Biochemist: The target is an excisionase-family DNA binding domain from Cetobacterium.

Target sequence: MKKSFIKEHLGGKNDLITVAELSDALLISKKTVYRMIKNNKVDSIKLGGYYAIKTSSAKKLIKGGI

Starting nanobody, numbered sequentially: EVQLVESGGGLVQPGGSLRLSCAASGFTDPIIYVGWFRQAPGQEREFVALIVIGVDFLDYEDSAKGRFTISRDNAKNTVYLQMNSLKPEDTGVYFCAAGTFDSRTGEFSLYWGQGTQVTVSS

A model of the two together, with the target as the first chain:
């Protein structure tokens, strides 16, 4: 799950995952992930018709757990 | 033992209000998010609301927006769903769910409560 097709093709300077991969990893819907992107709760890069999410941004979700 | 326990359901007239509680206990891994879902008879469980704790993000399904408020008690492992302006189509069993993260395996797990019945009827 930590490696992605997008990371492999983008040269790997920042670990990146897709919306689908984050959705699967978190066990939440893609719609919720897109809304997090829109609300700047995760950092993303738009690649044509897709969003790629920085893995470091996804880690912030984990650090705030209680 | 990991538990999520919903409470606060009941019978209420249209236009009324209910506050649901989701109390978490026995969790050793951090809870990353808590959500509310509902299920009417013969239907699939549908998303209602979610709080992602670490980034303070609140998400709602469209029909709940403006009527329902998800919140968390910072002093306790309890999440609330305040439901106002209730309609007959809000009837169903309401479940809370918690997503946790295991830092040893790098994996998320989803835990479900047993549900509390909400009935909106004249």
């Amino acid at each position: 799950m930590k490696k992605s097709f997008i990371k492999e093709h983008l040269g790997g300077k920042n670990d990146l995952i897709t919306v689908a991969e984050l959705s699967d990893a978190l066990l939440i819907s893609k719609k919720t992930v897109y809304r997090m992107i829109k609300n700047n709760k995760v950092d993303s890069i738009k690649l044509g018709g897709y969003y790629a999410i920085k893995t470091s941004s996804a880690k912030k979700l984990i650090k705030g757990g209680i | 033992e990991v538990q999520l326990v919903e409470s606060g359901g009941g019978l209420v007239q249209p236009g009324g209000s209910l506050r649901l509680s989701c109390a978490a206990s026995g969790f050793t891994d951090p809870i990353i998010y808590v959500g509310w879902f509902r299920q009417a008879p013969g239907q699939e469980r549908e998303f209602v609301a979610l709080i992602v704790i670490g980034v303070d993000f609140l998400d709602y399904e469209d029909s709940a927006k403006g009527r329902f408020t998800i919140s968390r008690d910072n002093a306790k492992n309890t999440v609330y769903l305040q439901m106002n302006s209730l309609k007959p189509e809000d009837t169903g069993v309401y479940f809370c769910a918690a997503g946790t993260f295991d830092s040893r395996t790098g994996e998320f797990s989803l835990y479900w409560g047993q549900g509390t019945q909400v009935t909106v009827s004249s």

Structural biologist: Every structure and outcome here is computed, so the verdicts reflect predicted interface quality rather than measured affinity.

Biochemist: Take Phe57Glu, in the binder's CDR2. The phenylalanine rests against target Arg35, Met36, Asn39 and Lys41. What happens?

Structural biologist: It is a large predicted loss, with no reliable placement of the binder. An acid might seem suited to arginine and lysine, but this patch probably needs a broad nonpolar face against their carbon chains and the methionine.

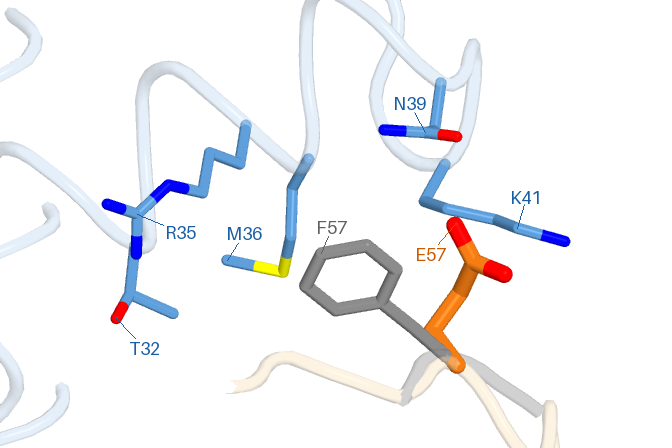
Phe57Glu is overlaid on the reference pose, with the old side chain gray, the new one orange, and target residues including Arg35, Met36 and Lys41 blue. Throughout, dashed lines are the polar contacts of just the one model drawn; only those that persist from model to model count as bonds in the text.

Biochemist: Nearby, binder Asp59 hydrogen-bonds to target Thr32 and forms a salt bridge with target Arg35. What about Asp59Val?

Structural biologist: That variant is far inferior by the score, and its pose is uncertain. Valine can make neither polar interaction, which likely explains the drop.

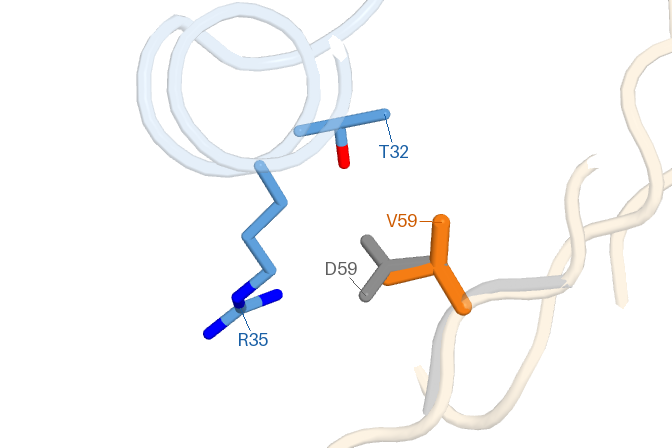
Asp59Val is overlaid on the reference pose beside target Thr32 and Arg35.

Biochemist: In CDR3, Phe108 touches target Ala25, Leu26 and Ile62. How does Phe108Trp fare?

Structural biologist: The calculation strongly disfavors it. No dependable complex emerges, so I can only suggest that the indole is too bulky for this nonpolar patch.

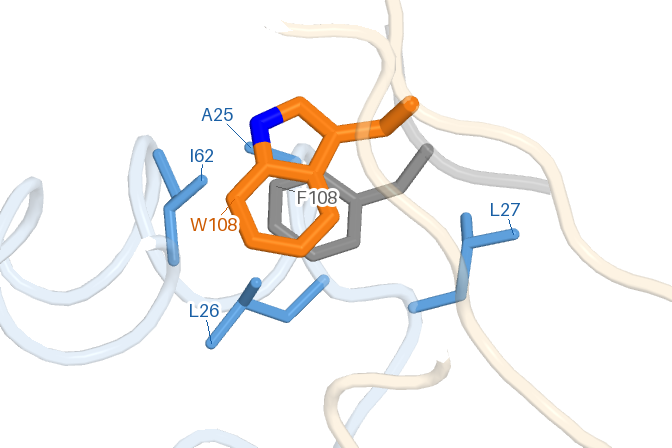
Phe108Trp is shown with target Ala25, Leu26, Leu27 and Ile62.

Biochemist: Tyr33 in CDR1 hydrogen-bonds to the backbone of target Leu26 and Leu27, and lies against Leu26 and Ile28. What does Tyr33Phe do?

Structural biologist: It brings a large predicted loss and leaves the binding mode unresolved. Only the hydroxyl is removed, which suggests that its backbone hydrogen bonds help anchor the nanobody.

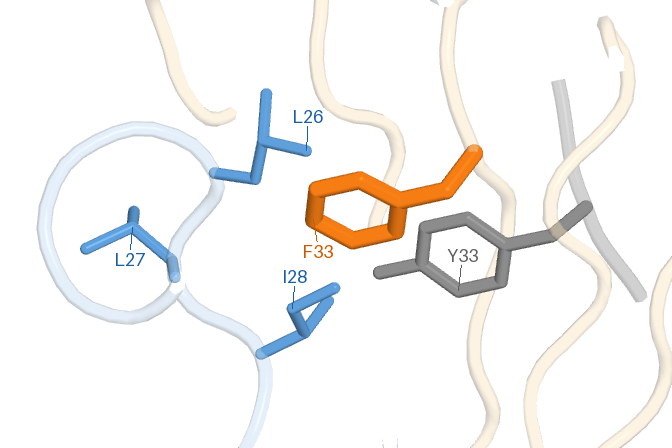
Tyr33Phe appears beside target Leu26, Leu27 and Ile28.

Biochemist: And Val55Gln in CDR2? The valine touches target Lys41 and Leu61, and its backbone hydrogen-bonds to that lysine.

Structural biologist: The variant is inferior by the score, with no trustworthy pose. Glutamine could still offer the backbone bond, so the likelier trouble is a longer, polar side chain where a compact nonpolar one fits.

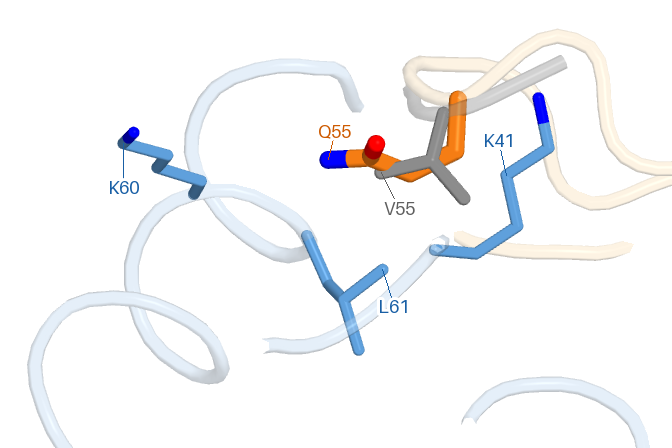
Val55Gln is shown near target Lys41, Lys60 and Leu61.

Biochemist: Suppose Tyr33Phe comes with Gly106Tyr. Binder Tyr33 bonds to the target backbone, while Gly106 in CDR3 only grazes target Lys2.

Structural biologist: The pair is strongly disfavored by the calculation, and its contacts cannot be assigned with confidence. The missing hydroxyl may be explanation enough. The added tyrosine does not rescue it, though its own effect is unknown.

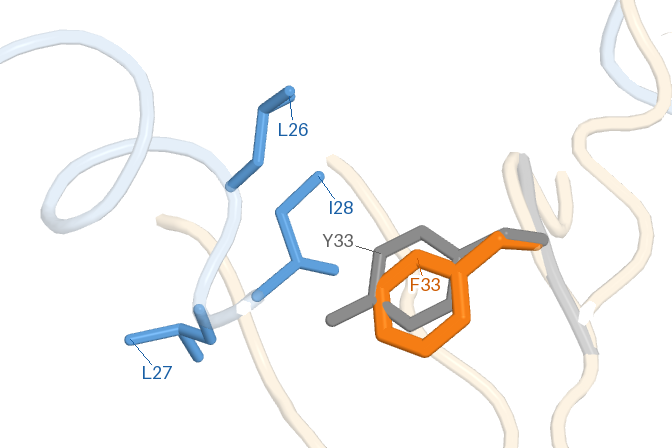
Tyr33Phe is overlaid on the reference pose near target Leu26, Leu27 and Ile28.

Biochemist: What about Thr100Ala with Phe108Val, both in CDR3? The threonine has no consistent target contact, and the phenylalanine meets target Ala25, Leu26 and Ile62.

Structural biologist: Together they give a predicted gain, and this variant becomes the reference. Binder Ala100 has no consistent contact either, Val108 touches just target Leu26, and framework Arg72 loses contact with target Ile66. A smaller side chain at binder position 108 may let the loop settle better, consistent with the tryptophan result, but neither edit can be credited alone.

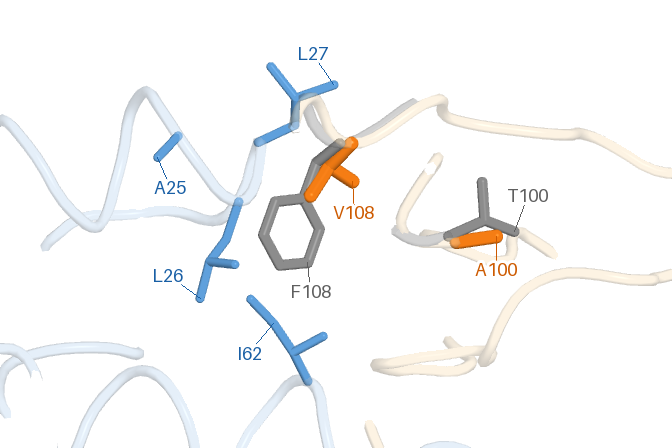
Phe108Val and Thr100Ala are shown with target Ala25, Leu26, Leu27 and Ile62.

Biochemist: In this reference, binder Asp59 lies against target Thr32 and Arg35, keeping its hydrogen bond and salt bridge. How does Asp59Tyr compare?

Structural biologist: It is far inferior by the score, and no convincing pose appears. A ring can stack on arginine, but apparently that cannot replace a short, negatively charged side chain.

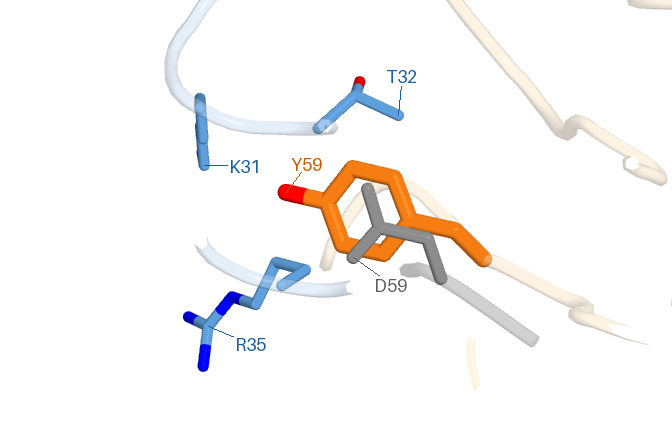
Asp59Tyr appears with target Lys31, Thr32 and Arg35.

Biochemist: Thr105 in CDR3 makes no persistent contact with the target. What comes of Thr105Arg?

Structural biologist: The calculation favors it, so Arg105 joins the reference. The arginine finds no persistent partner either, and the contacts do not explain the gain.

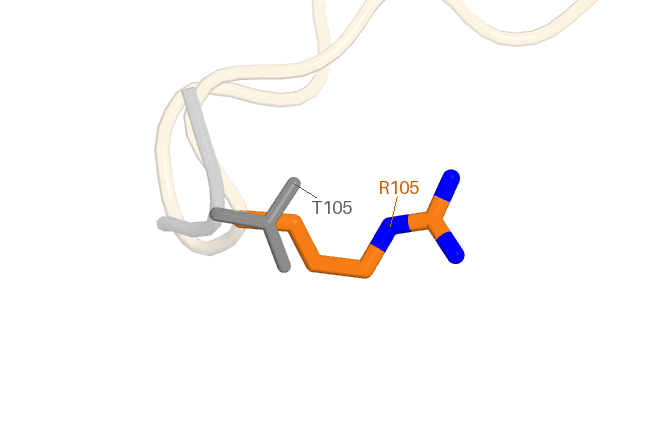
Thr105Arg is shown with no target residue near enough to draw.

Biochemist: Ile32 in CDR1 leans on target Ile62. What happens with Ile32Met?

Structural biologist: That is a predicted loss, although methionine reaches target Leu26 and Leu61 as well as Ile62, and binder Leu50 meets target Thr32. The backbone hydrogen bond from binder Ile31 shifts from target Ile66 to Gly65, with Ile31 now resting against Ile66, and binder Pro30 loses target Gly65. The longer side chain may disturb how CDR1 lines up with the target's C-terminal tail.

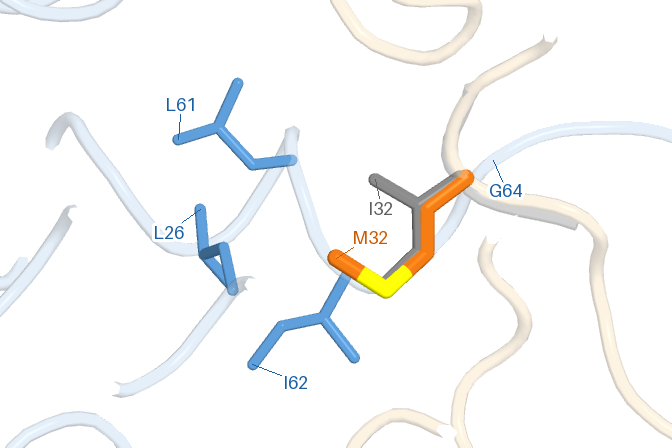
Ile32Met is shown near target Leu26, Leu61 and Ile62, with the reference binder overlaid on the variant's pose.

Biochemist: And Val55Trp? The binder's valine still sits against target Lys41 and Leu61, with its backbone bond to the lysine.

Structural biologist: The predicted loss is large, and the binder cannot be placed reliably. Taken with glutamine, this suggests that the site has little room for anything much longer than valine.

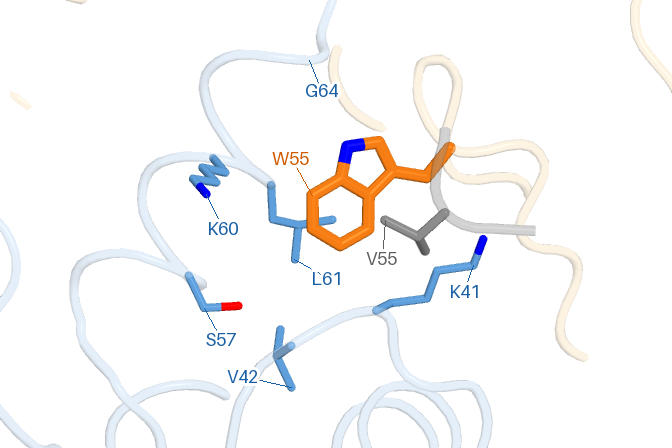
Val55Trp appears among target residues including Lys41, Val42, Lys60 and Leu61.

Biochemist: Leu50 in CDR2 only brushes target Ile28 and Thr32. How does Leu50Phe do?

Structural biologist: By the score, it is far inferior. The ring makes fuller contact with both residues, but binder Asp59 loses its hydrogen bond to target Thr32. The extra bulk seems to cost a more valuable polar interaction.

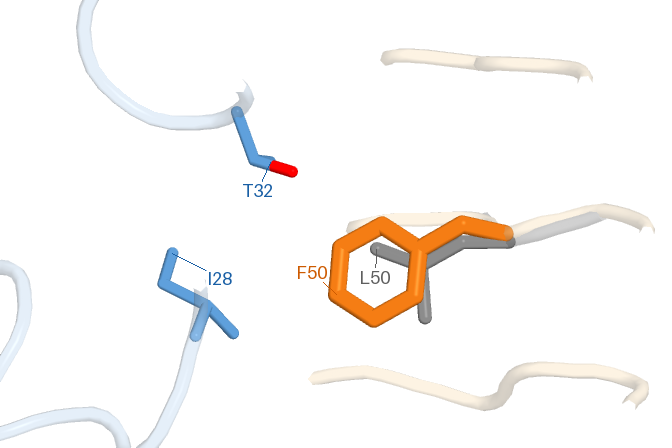
Leu50Phe is shown beside target Ile28 and Thr32, with the reference binder overlaid on the variant's pose.

Biochemist: What does Tyr33Phe do in the current reference, where the binder's tyrosine still bonds to the backbone of target Leu26 and Leu27?

Structural biologist: Again the calculation strongly disfavors it. Phenylalanine touches target Leu27 and Ile28, but the hydrogen bonds are gone. Binder Leu50 and Phe57 pick up target Thr32, and binder Arg72 regains target Ile66, yet these contacts apparently cannot make up for the hydroxyl.

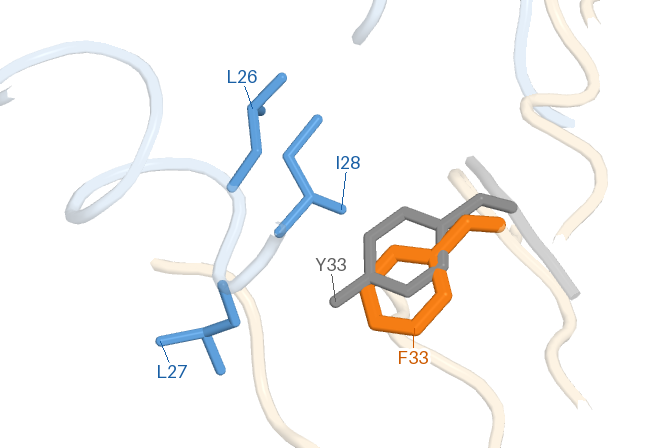
Tyr33Phe is drawn with target Leu26, Leu27 and Ile28.

Biochemist: Gly54 in CDR2 scarcely reaches target Gly64. What about Gly54Ala?

Structural biologist: This variant is superior by the score and becomes the reference. Alanine nestles against target Leu61 and Gly64, while binder Val108 adds target Ala25. The methyl group probably fills a small gap, and it may also stiffen the loop.

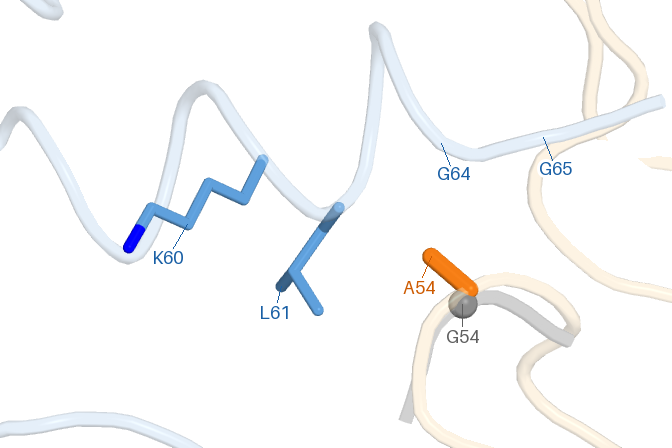
Gly54Ala is shown near target Leu61 and Gly64, with the previous binder overlaid on the variant's pose.

Biochemist: Arg104 in CDR3 has no stable partner on the target. How does Arg104Lys compare?

Structural biologist: The score is essentially unchanged, and the reference keeps arginine. Lysine also lacks a stable partner, as one might expect for a conservative swap outside the interface core.

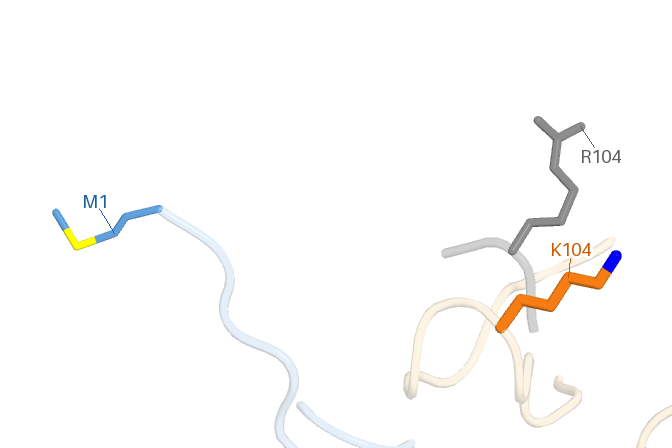
Arg104Lys appears with target Met1.

Biochemist: Phe101 in CDR3 now touches target Ile6. What does Phe101Tyr change?

Structural biologist: It comes out about level, so phenylalanine stays. Tyrosine touches target Ile62 instead, and binder Val108 loses target Ala25. The ring seems to trade one nonpolar neighbor for another, with no hydrogen bond to the target from its hydroxyl.

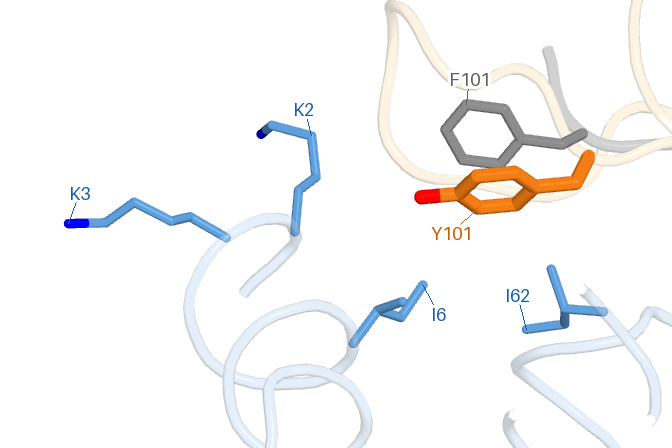
Phe101Tyr is shown with target Lys2, Lys3, Ile6 and Ile62.

Biochemist: And Asp59Trp, replacing the binder's acid that bonds to target Thr32 and pairs with target Arg35?

Structural biologist: A large predicted loss follows. Tryptophan still lies against the arginine, but makes neither the salt bridge nor the hydrogen bond. As with valine and tyrosine, the missing carboxylate is the likely cause.

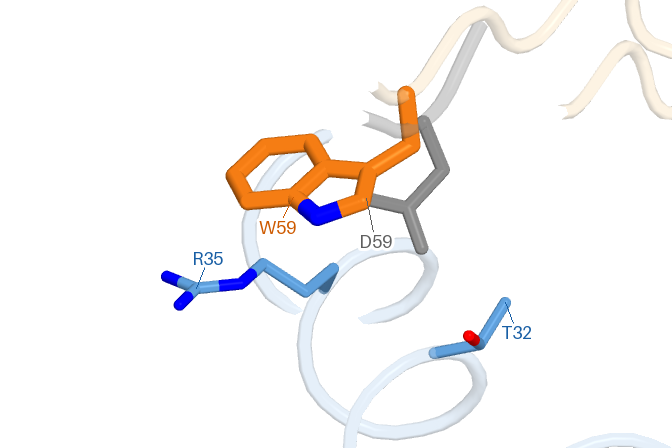
Asp59Trp appears beside target Thr32 and Arg35.

Biochemist: Binder Phe57 still spans target Arg35, Met36, Asn39 and Lys41. How does Phe57Val fare?

Structural biologist: It is heavily disfavored by the calculation. Valine keeps those neighbors except Asn39. Binder Val55 gains target Met36 but loses its backbone bond to target Lys41, and binder Val108 loses target Ala25. An extra salt bridge from binder Asp59 to target Lys31 does not compensate. With the glutamate result, this suggests that the site needs the ring's breadth as well as its nonpolar character.

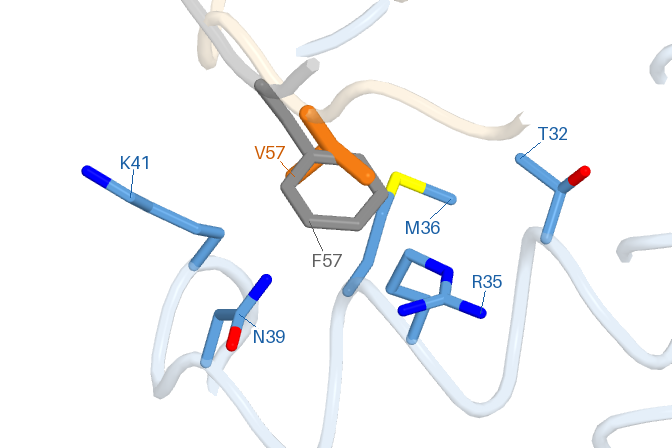
Phe57Val is shown with target Thr32, Arg35, Met36, Asn39 and Lys41.

Biochemist: Binder Val108 contacts target Ala25 and Leu26. What about Val108Ile?

Structural biologist: There is no clear predicted gain or loss, and valine remains. Isoleucine touches target Leu26 and Leu27, so the patch appears to accept either branched aliphatic residue.

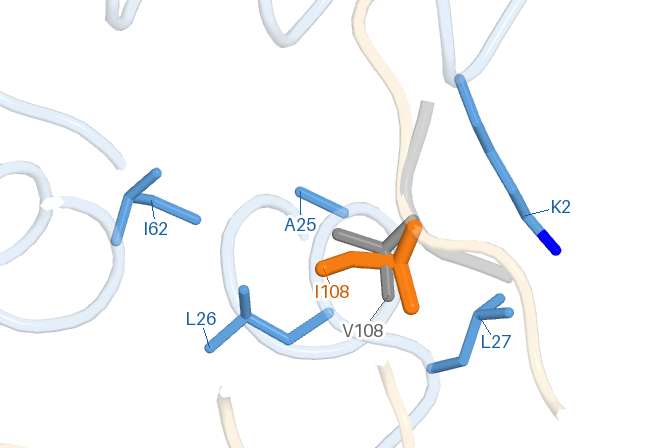
Val108Ile appears near target Ala25, Leu26, Leu27 and Ile62.

Biochemist: Which design is best overall?

Structural biologist: The one carrying Gly54Ala, Thr100Ala, Thr105Arg and Phe108Val. It is far superior to the start by the score, and its interface is predicted with moderate confidence.

Final sequence: EVQLVESGGGLVQPGGSLRLSCAASGFTDPIIYVGWFRQAPGQEREFVALIVIAVDFLDYEDSAKGRFTISRDNAKNTVYLQMNSLKPEDTGVYFCAAGAFDSRRGEVSLYWGQGTQVTVSS

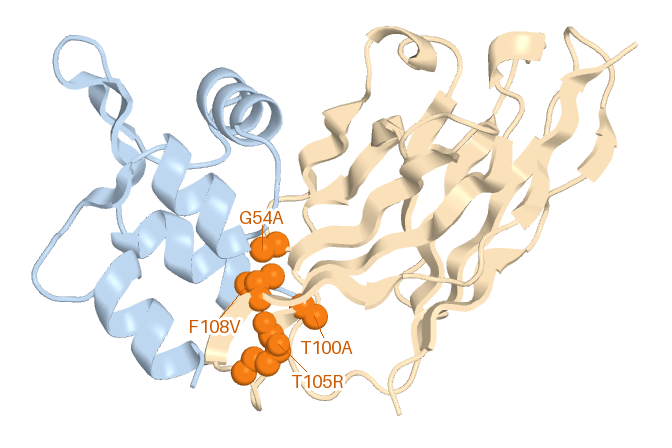
The whole final complex shows the target in pale blue and the binder in pale orange, with side chains changed from the start as orange spheres.

Biochemist: So what does this target want from a binder?

Structural biologist: The predictions favor keeping the binder's anchors: Tyr33 with its hydroxyl on the backbone of target Leu26 and Leu27, Phe57 with its ring across target Arg35, Met36, Asn39 and Lys41, and Asp59 with its carboxylate at target Thr32 and Arg35.

Around them, the calculation prefers modest nonpolar side chains on the binder: isoleucine at 32, with CDR1 aligned along the target's tail, leucine at 50, alanine at 54 and valine at 55 against target Leu61, and valine or isoleucine at 108 against target Leu26. Binder positions 101 and 104 tolerate conservative swaps, and arginine at 105 is favored for reasons the contacts leave open. The predictions argue against longer or bulkier residues at 32, 50 and 55, against tryptophan at 108, and against giving up an anchoring hydrogen bond for extra packing.